Minibinder design against a bacterial Tox-PL-2 domain-containing protein

The binder, an 87-residue miniprotein, covered a surface made of loops on a bacterial Tox-PL-2 domain-containing protein. This surface was largely polar and acidic, with two tyrosines and an isoleucine offering nonpolar contact. Every structure and binding outcome described here was predicted by computation, and none was measured.

Target sequence: MVKLNDSQIYQEISKIVNQFELYQCYECAKAVMQWLTDNKIEGKVIELRTRYHDEDYIISDRIGNDQSITTNGKHYGVEVRGRVFDNLSVEGMTRENWLKDFHCQSEEFIITEVGE

Starting binder sequence: GSVRIRAHLSNEDFVIVEVYETIFEEYNARQFSVTIRRKSSGELLPVQLLVSPTGRVWVVLDVARYTPEERESVRELLLRFYREYAQ

A model of the two together, with the target as the first chain:
């Protein structure tokens, strides 16, 4: 197994996330985590959930104000080496900018981390 | 529950056919489930208008069913509905 530097890791993850469409955030996160595990790289899944269970919609600044990125009030990303990746864009983001990207009606989210 | 709102509003491209309002009392938010009709085809389309407790508004639709110009037309129509019927 070839050791990868951070830039190479980010490039490989970008290739993975680019394969997934809107509404495939969970599948995207699983694929990224599988690749990380296969290469012995630590990462964690970040679950973003609307505060109230009847809040089904999340708006992303990356996608636009006229389209929800979910239908069940949940979104997933994977944090690795200081960047969070998801199915909505090719490049990773800092945790802070990733969280600021999302909006919902209550304006409140619950964030849960699930590590390896 | 939801409450029906009677609205008579259209623009060049779309007509509002049916509106239901849901109030989420726990976090003081409002949601309007709107059925519009595309005038050119007669197609009925669902659109959601979401209002936050602080008054932020989002018009949410299935973007695959619209051209970019149509998305702006729907946004204009729903924001006008909100201004005229739901303040």
């Amino acid at each position: 197994m070839v050791k990868l530097n951070d830039s190479q890791i980010y490039q490989e993850i970008s290739k993975i996330v680019n394969q997934f469409e809107l509404y495939q955030c969970y599948e995207c996160a699983k694929a990224v985590m599988q690749w990380l595990t296969d290469n012995k790289i630590e990462g964690k899944v970040i679950e973003l959930r609307t505060r109230y269970h009847d809040e089904d919609y999340i708006i992303s600044d990356r996608i636009g104000n006229d389209q929800s990125i979910t239908t069940n009030g949940k979104h997933y990303g994977v944090e690795v080496r200081g960047r969070v990746f998801d199915n909505l864009s090719v490049e990773g983001m800092t945790r802070e900018n990733w969280l600021k990207d999302f909006h919902c009606q209550s304006e409140e989210f619950i964030i849960t981390e699930v590590g390896e | 529950g939801s409450v029906r709102i009677r609205a008579h509003l259209s623009n060049e491209d779309f007509v509002i056919v049916e509106v239901y309002e849901t109030i989420f009392e726990e976090y003081n938010a409002r949601q309007f489930s709107v059925t519009i009709r595309r005038k050119s085809s007669g197609e009925l389309l669902p659109v959601q208008l979401l209002v936050s407790p602080t008054g932020r508004v989002w018009v949410v639709l299935d973007v695959a069913r619209y051209t970019p110009e149509e998305r702006e037309s729907v946004r204009e129509l729903l924001l006008r509905f909100y201004r005229e019927y739901a303040q």

At the start, strands 3 to 5 of the binder lay against target Y57, I59, N65, Q67, S68 and the loop from H103 to E107. One binder loop reached target Y52, D54 and E55, while another loop and helix 1 met target D66. Each mutant was made from the baseline, the best design up to that point, and compared with it. Below, residues belong to the binder unless marked as the target's.

1. Changing F to M at position 24, Y to A at position 27 and L to F at position 50 lowered predicted affinity. In the loop, A27 kept only target E55, losing Y27's packing on target Y52 and S106 and its hydrogen bond to target D54. M24 reached more of the target, and F50 on strand 4 kept the same partners. Losing the tyrosine may have contributed, but it was not tested alone.

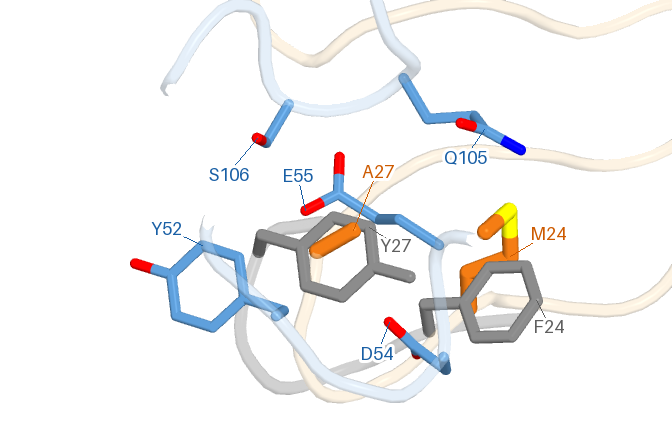
Y to A at position 27 and F to M at position 24, with old side chains gray, new ones orange, and target Y52, D54, E55, Q105 and S106 blue. Each close-up shows one of several predicted models, with close polar atoms joined by dashes; the text goes by what most predictions agree on, which may be fewer bonds.

2. Changing R to K at position 30 and L to M at position 50 was predicted to destabilize the complex. K30 on strand 3 kept the backbone hydrogen bond to target Q105, and M50 still rested on target Y57 and Q105. The contacts did not explain the decline.

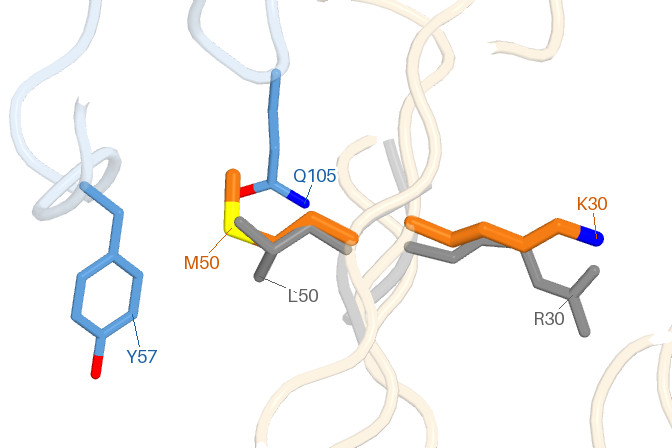
L to M at position 50 and R to K at position 30, with target Y57 and Q105.

3. With N to P at position 28 and V to I at position 60, predicted affinity rose, and this mutant became the baseline. On strand 5, the larger I60 lay against target D66 and Q67, where valine had met target Q67 and S68. R56 gained a salt bridge to target E107, and Q31 reached target Y57. P28 made no steady contact but may have stiffened its loop.

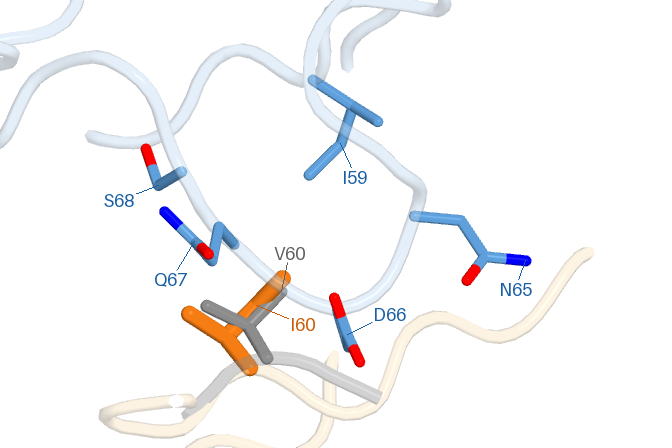
V to I at position 60, with target D66, Q67 and S68.

4. Changing I to K at position 23 and R to I at position 30 was predicted to be deleterious. The loop lost a marginal contact from position 23 to target D54, while I30 preserved the backbone bond to target Q105. Nearby, A29 left target Q105 and Q31 left target Y57, suggesting a local shift.

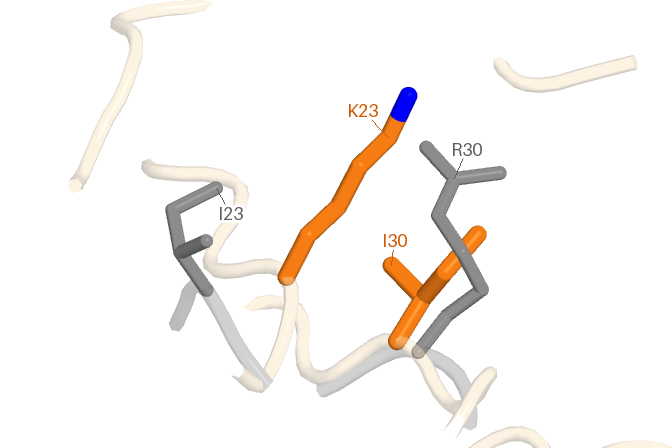
R to I at position 30 and I to K at position 23, with no target residue near enough to draw.

5. After Q to F at position 31, Q to V at position 48 and S to T at position 52, predicted affinity fell. All three strand residues added packing, on target Q105, Y57 and E107 respectively. However, W58 lost target Q105 and I60 lost target D66 and Q67, so the gains may have come at the expense of strand 5.

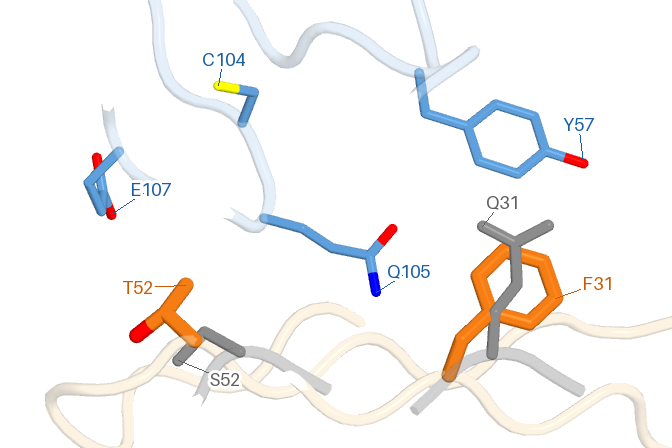
S to T at position 52 and Q to F at position 31, with target Y57, Q105 and E107.

6. Changing E to Q at position 26 and L to K at position 50 was predicted to destabilize the complex severely. The binder could no longer be placed reliably. E26 had only grazed the target, whereas L50 had sat against target Y57 and Q105, so a partly buried charge at position 50 was the likelier cause.

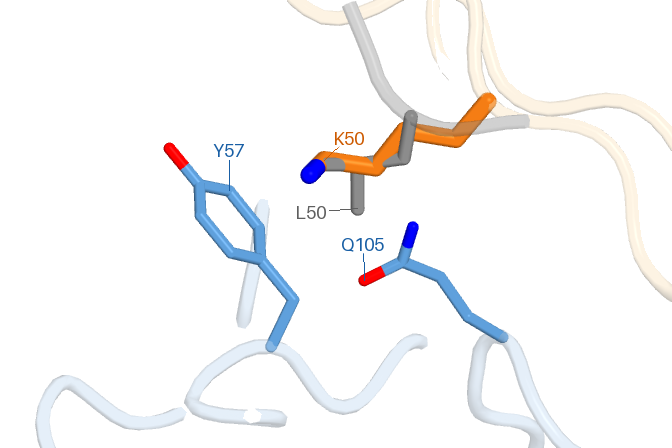
L to K at position 50, with target Y57 and Q105.

7. With Y to I at position 27 and W to M at position 58, predicted affinity decreased sharply. The tryptophan on strand 5 had spanned target I59, C104 and Q105, but methionine reached only the first. I27 gave up target Q105 and S106, and R30 lost its backbone bond. Together, the changes appeared to loosen the hold on that target loop.

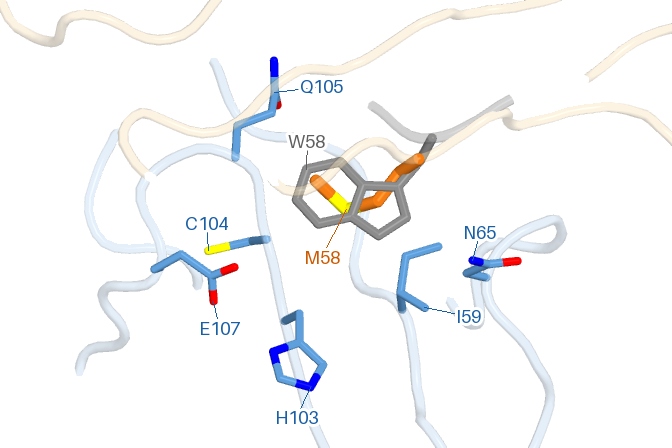
W to M at position 58, with target I59, C104 and Q105.

8. Changing Y to K at position 27, P to W at position 53 and V to S at position 63 was predicted to be neutral, and the baseline stayed. Among these loop residues, K27 formed a salt bridge with target D54, W53 made a backbone hydrogen bond with target Q105, and S63 hydrogen-bonded to target Q67. Packing lost with Y27 and V63 may have offset these gains.

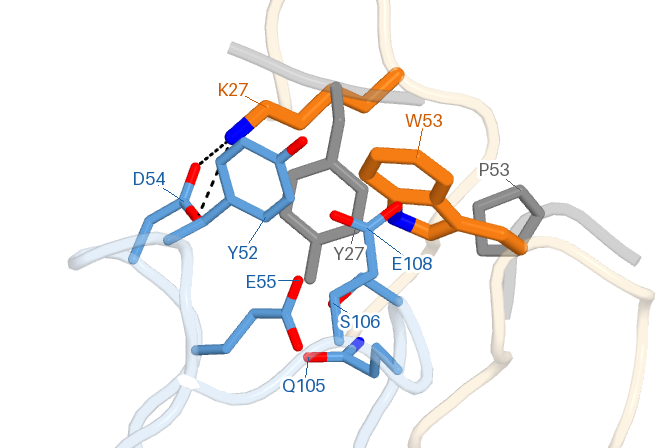
Y to K at position 27 and P to W at position 53, with target Y52, D54, Q105 and S106.

9. After Q to E at position 48, P to V at position 53 and E to R at position 76, predicted affinity increased greatly, giving a new baseline. Proline had only brushed target Q105. Valine, which has the backbone NH that proline lacks, formed a backbone-to-backbone hydrogen bond with it and packed against target S106 and E107. Hydrogen bonds also appeared from Y27, Q31 and S52 to target D54, Q105 and E107, respectively. E48 and the helix residue R76 made little or no contact, which pointed to V53 without isolating its effect.

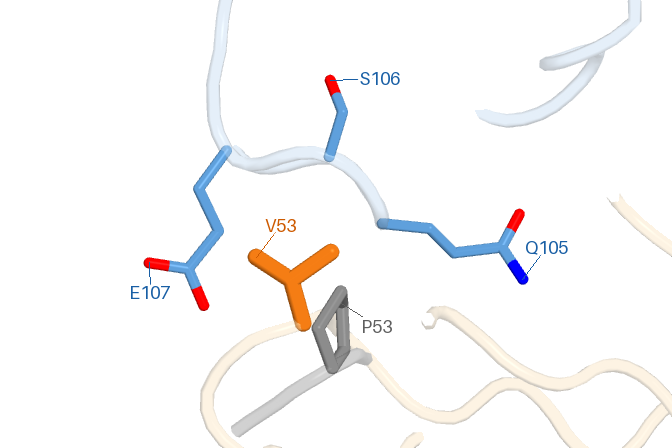
P to V at position 53, with target Q105, S106 and E107.

10. Changing E to I at position 26, Y to F at position 27 and R to L at position 71 was predicted to be deleterious. I26 and F27 still lay on target Y52, but without a hydroxyl F27 could not hydrogen-bond to target D54. On helix 1, L71 gave up the salt bridge to target D66. Either lost link to an aspartate could have mattered.

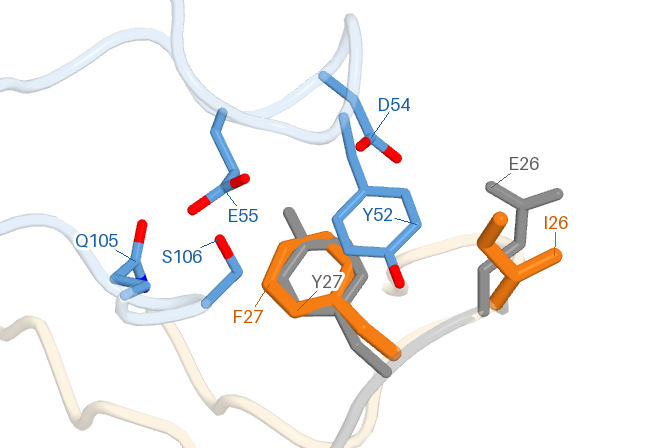
Y to F at position 27 and E to I at position 26, with target Y52, D54 and E55.

11. With S to Q at position 52, W to F at position 58 and A to P at position 64, predicted affinity fell steeply. The smaller F58 ring kept target I59 and N65 but lost target H103, C104 and Q105, a plausible cause. Q52 added a hydrogen bond to the backbone of target C104, while T54 lost its bond to target E107. Position 64 had no steady contact before or after.

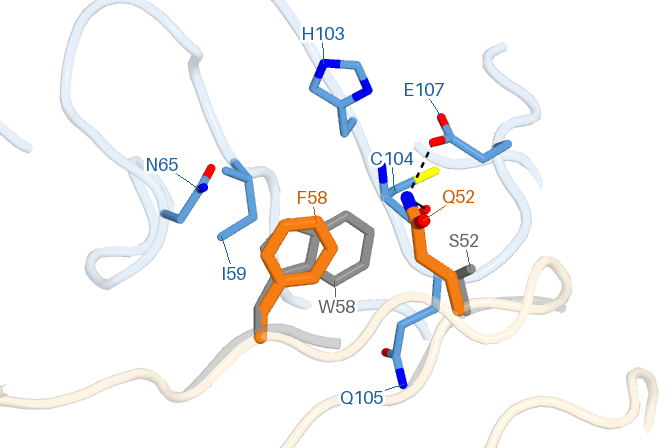
W to F at position 58 and S to Q at position 52, with target I59, H103, C104, Q105 and E107.

12. Changing V to Q at position 53 and R to Q at position 56 decreased predicted affinity. Q53 kept the backbone bond to target Q105 and added a hydrogen bond to target S106, but no longer covered target E107. On strand 5, Q56 lost arginine's hydrogen bond and packing with target H103. These losses apparently outweighed the new bond.

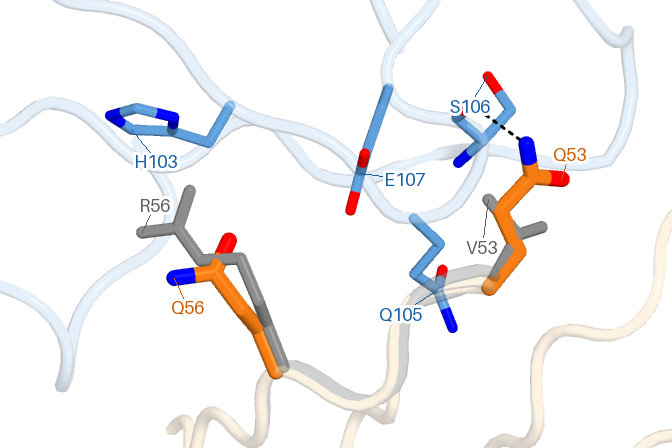
V to Q at position 53 and R to Q at position 56, with target H103, Q105, S106 and E107.

13. After E to R at position 26 and Q to I at position 31, predicted affinity was about the same, and neither change was kept. R26 only skimmed target Y52, and I31 lost glutamine's hydrogen bond to target Q105. P28 and Y27, respectively, took up those partners, perhaps compensating.

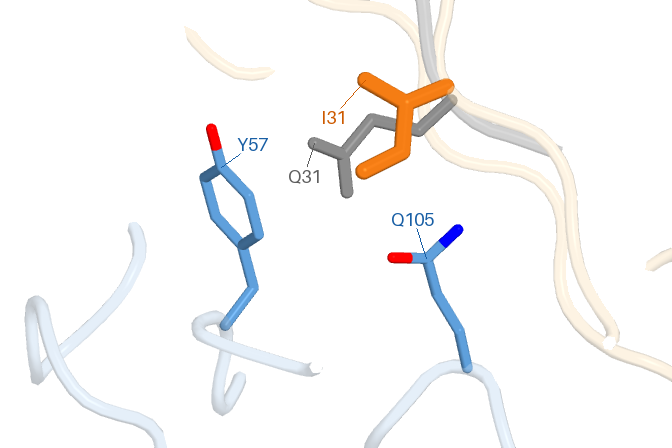
Q to I at position 31, with target Y57 and Q105.

14. Changing F to G at position 24 and W to F at position 58 was predicted to be strongly deleterious. Glycine removed the ring that had rested on target D54. F58 retained target I59 and H103 but lost target N65, C104 and Q105. Phenylalanine again seemed too small for this patch, though a more flexible loop could also have contributed.

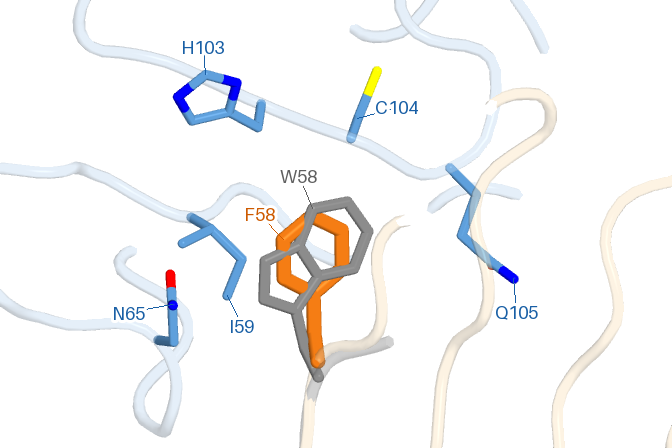
W to F at position 58, with target I59, N65, H103, C104 and Q105.

15. Changing Y to Q at position 27 and T to K at position 54 was predicted to be neutral, leaving the baseline in place. Both loop residues kept their packing partners but lost their hydrogen bonds, to target D54 and E107 respectively. Those bonds seemed dispensable here, although lysine's charge beside the glutamate may have helped.

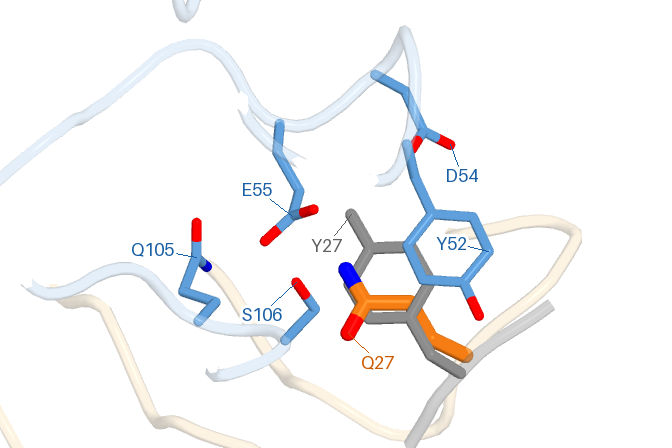
Y to Q at position 27, with target Y52, D54, E55 and S106.

16. With Q to E at position 31 and L to I at position 61, predicted affinity held roughly steady, and the changes were not adopted. E31 preserved the packing on target Y57 and the hydrogen bond to target Q105. Loop position 61 still bonded to target D66 through its backbone. The salt bridge from R71 to that aspartate disappeared without evident net cost.

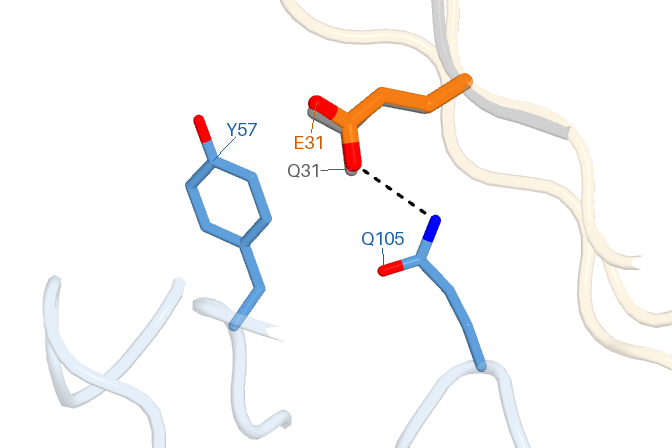
Q to E at position 31, with target Y57 and Q105.

17. Changing W to Y at position 58 and L to N at position 61 was predicted to destabilize the complex. N61 kept the backbone bond to target D66. Y58 reached target I59 and N65 but not target H103, C104 or Q105, suggesting that a single ring could not replace the indole.

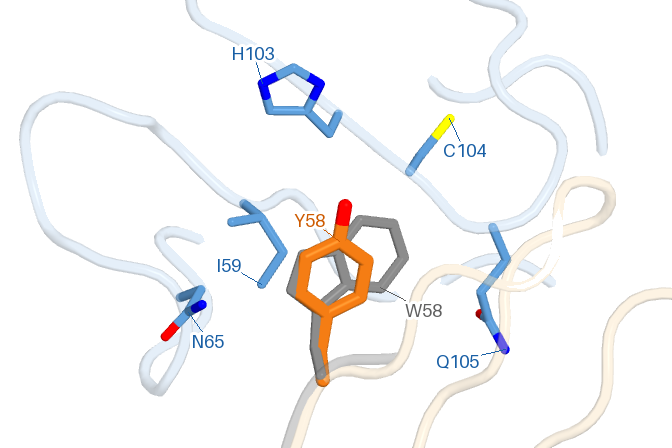
W to Y at position 58, with target I59, N65, H103, C104 and Q105.

The best design was mutant 9, with a confidently modelled interface and far higher predicted affinity than the start. It carried N to P at position 28, Q to E at position 48, P to V at position 53, V to I at position 60 and E to R at position 76.

Final binder sequence: GSVRIRAHLSNEDFVIVEVYETIFEEYPARQFSVTIRRKSSGELLPVELLVSVTGRVWVILDVARYTPEERESVRRLLLRFYREYAQ

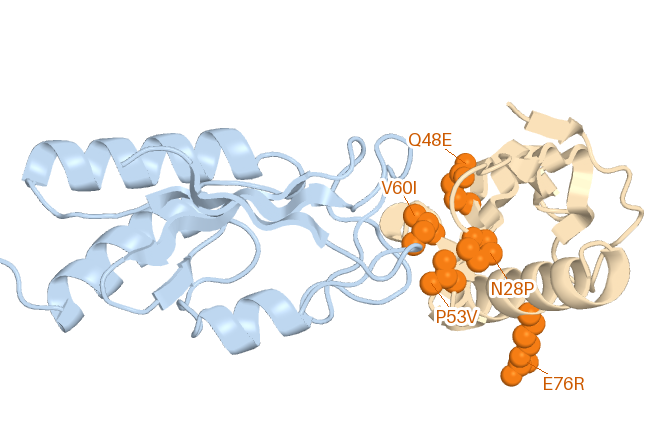
The final complex, with the target pale blue, the binder pale orange and side chains that differ from the start as orange spheres.

Because every mutant combined changes, the preferences at single positions remained inferences. The predictions favored a nonpolar center: tryptophan at position 58, broad enough to span target I59, N65 and H103 to Q105, and leucine at position 50 against target Y57. Beside these, they favored V53, with its backbone free to pair with target Q105, and I60 against target D66 and Q67. The favored polar contacts included R56 to target H103 and the small S52 to target E107.

At position 27, the predictions favored tyrosine or a long polar side chain able to lie on target Y52, while positions 26, 31 and 54 tolerated some variety. They argued against shrinking W58, replacing L50 (especially with lysine), and adding new contacts at the cost of the hold on the target loop from H103 to E107.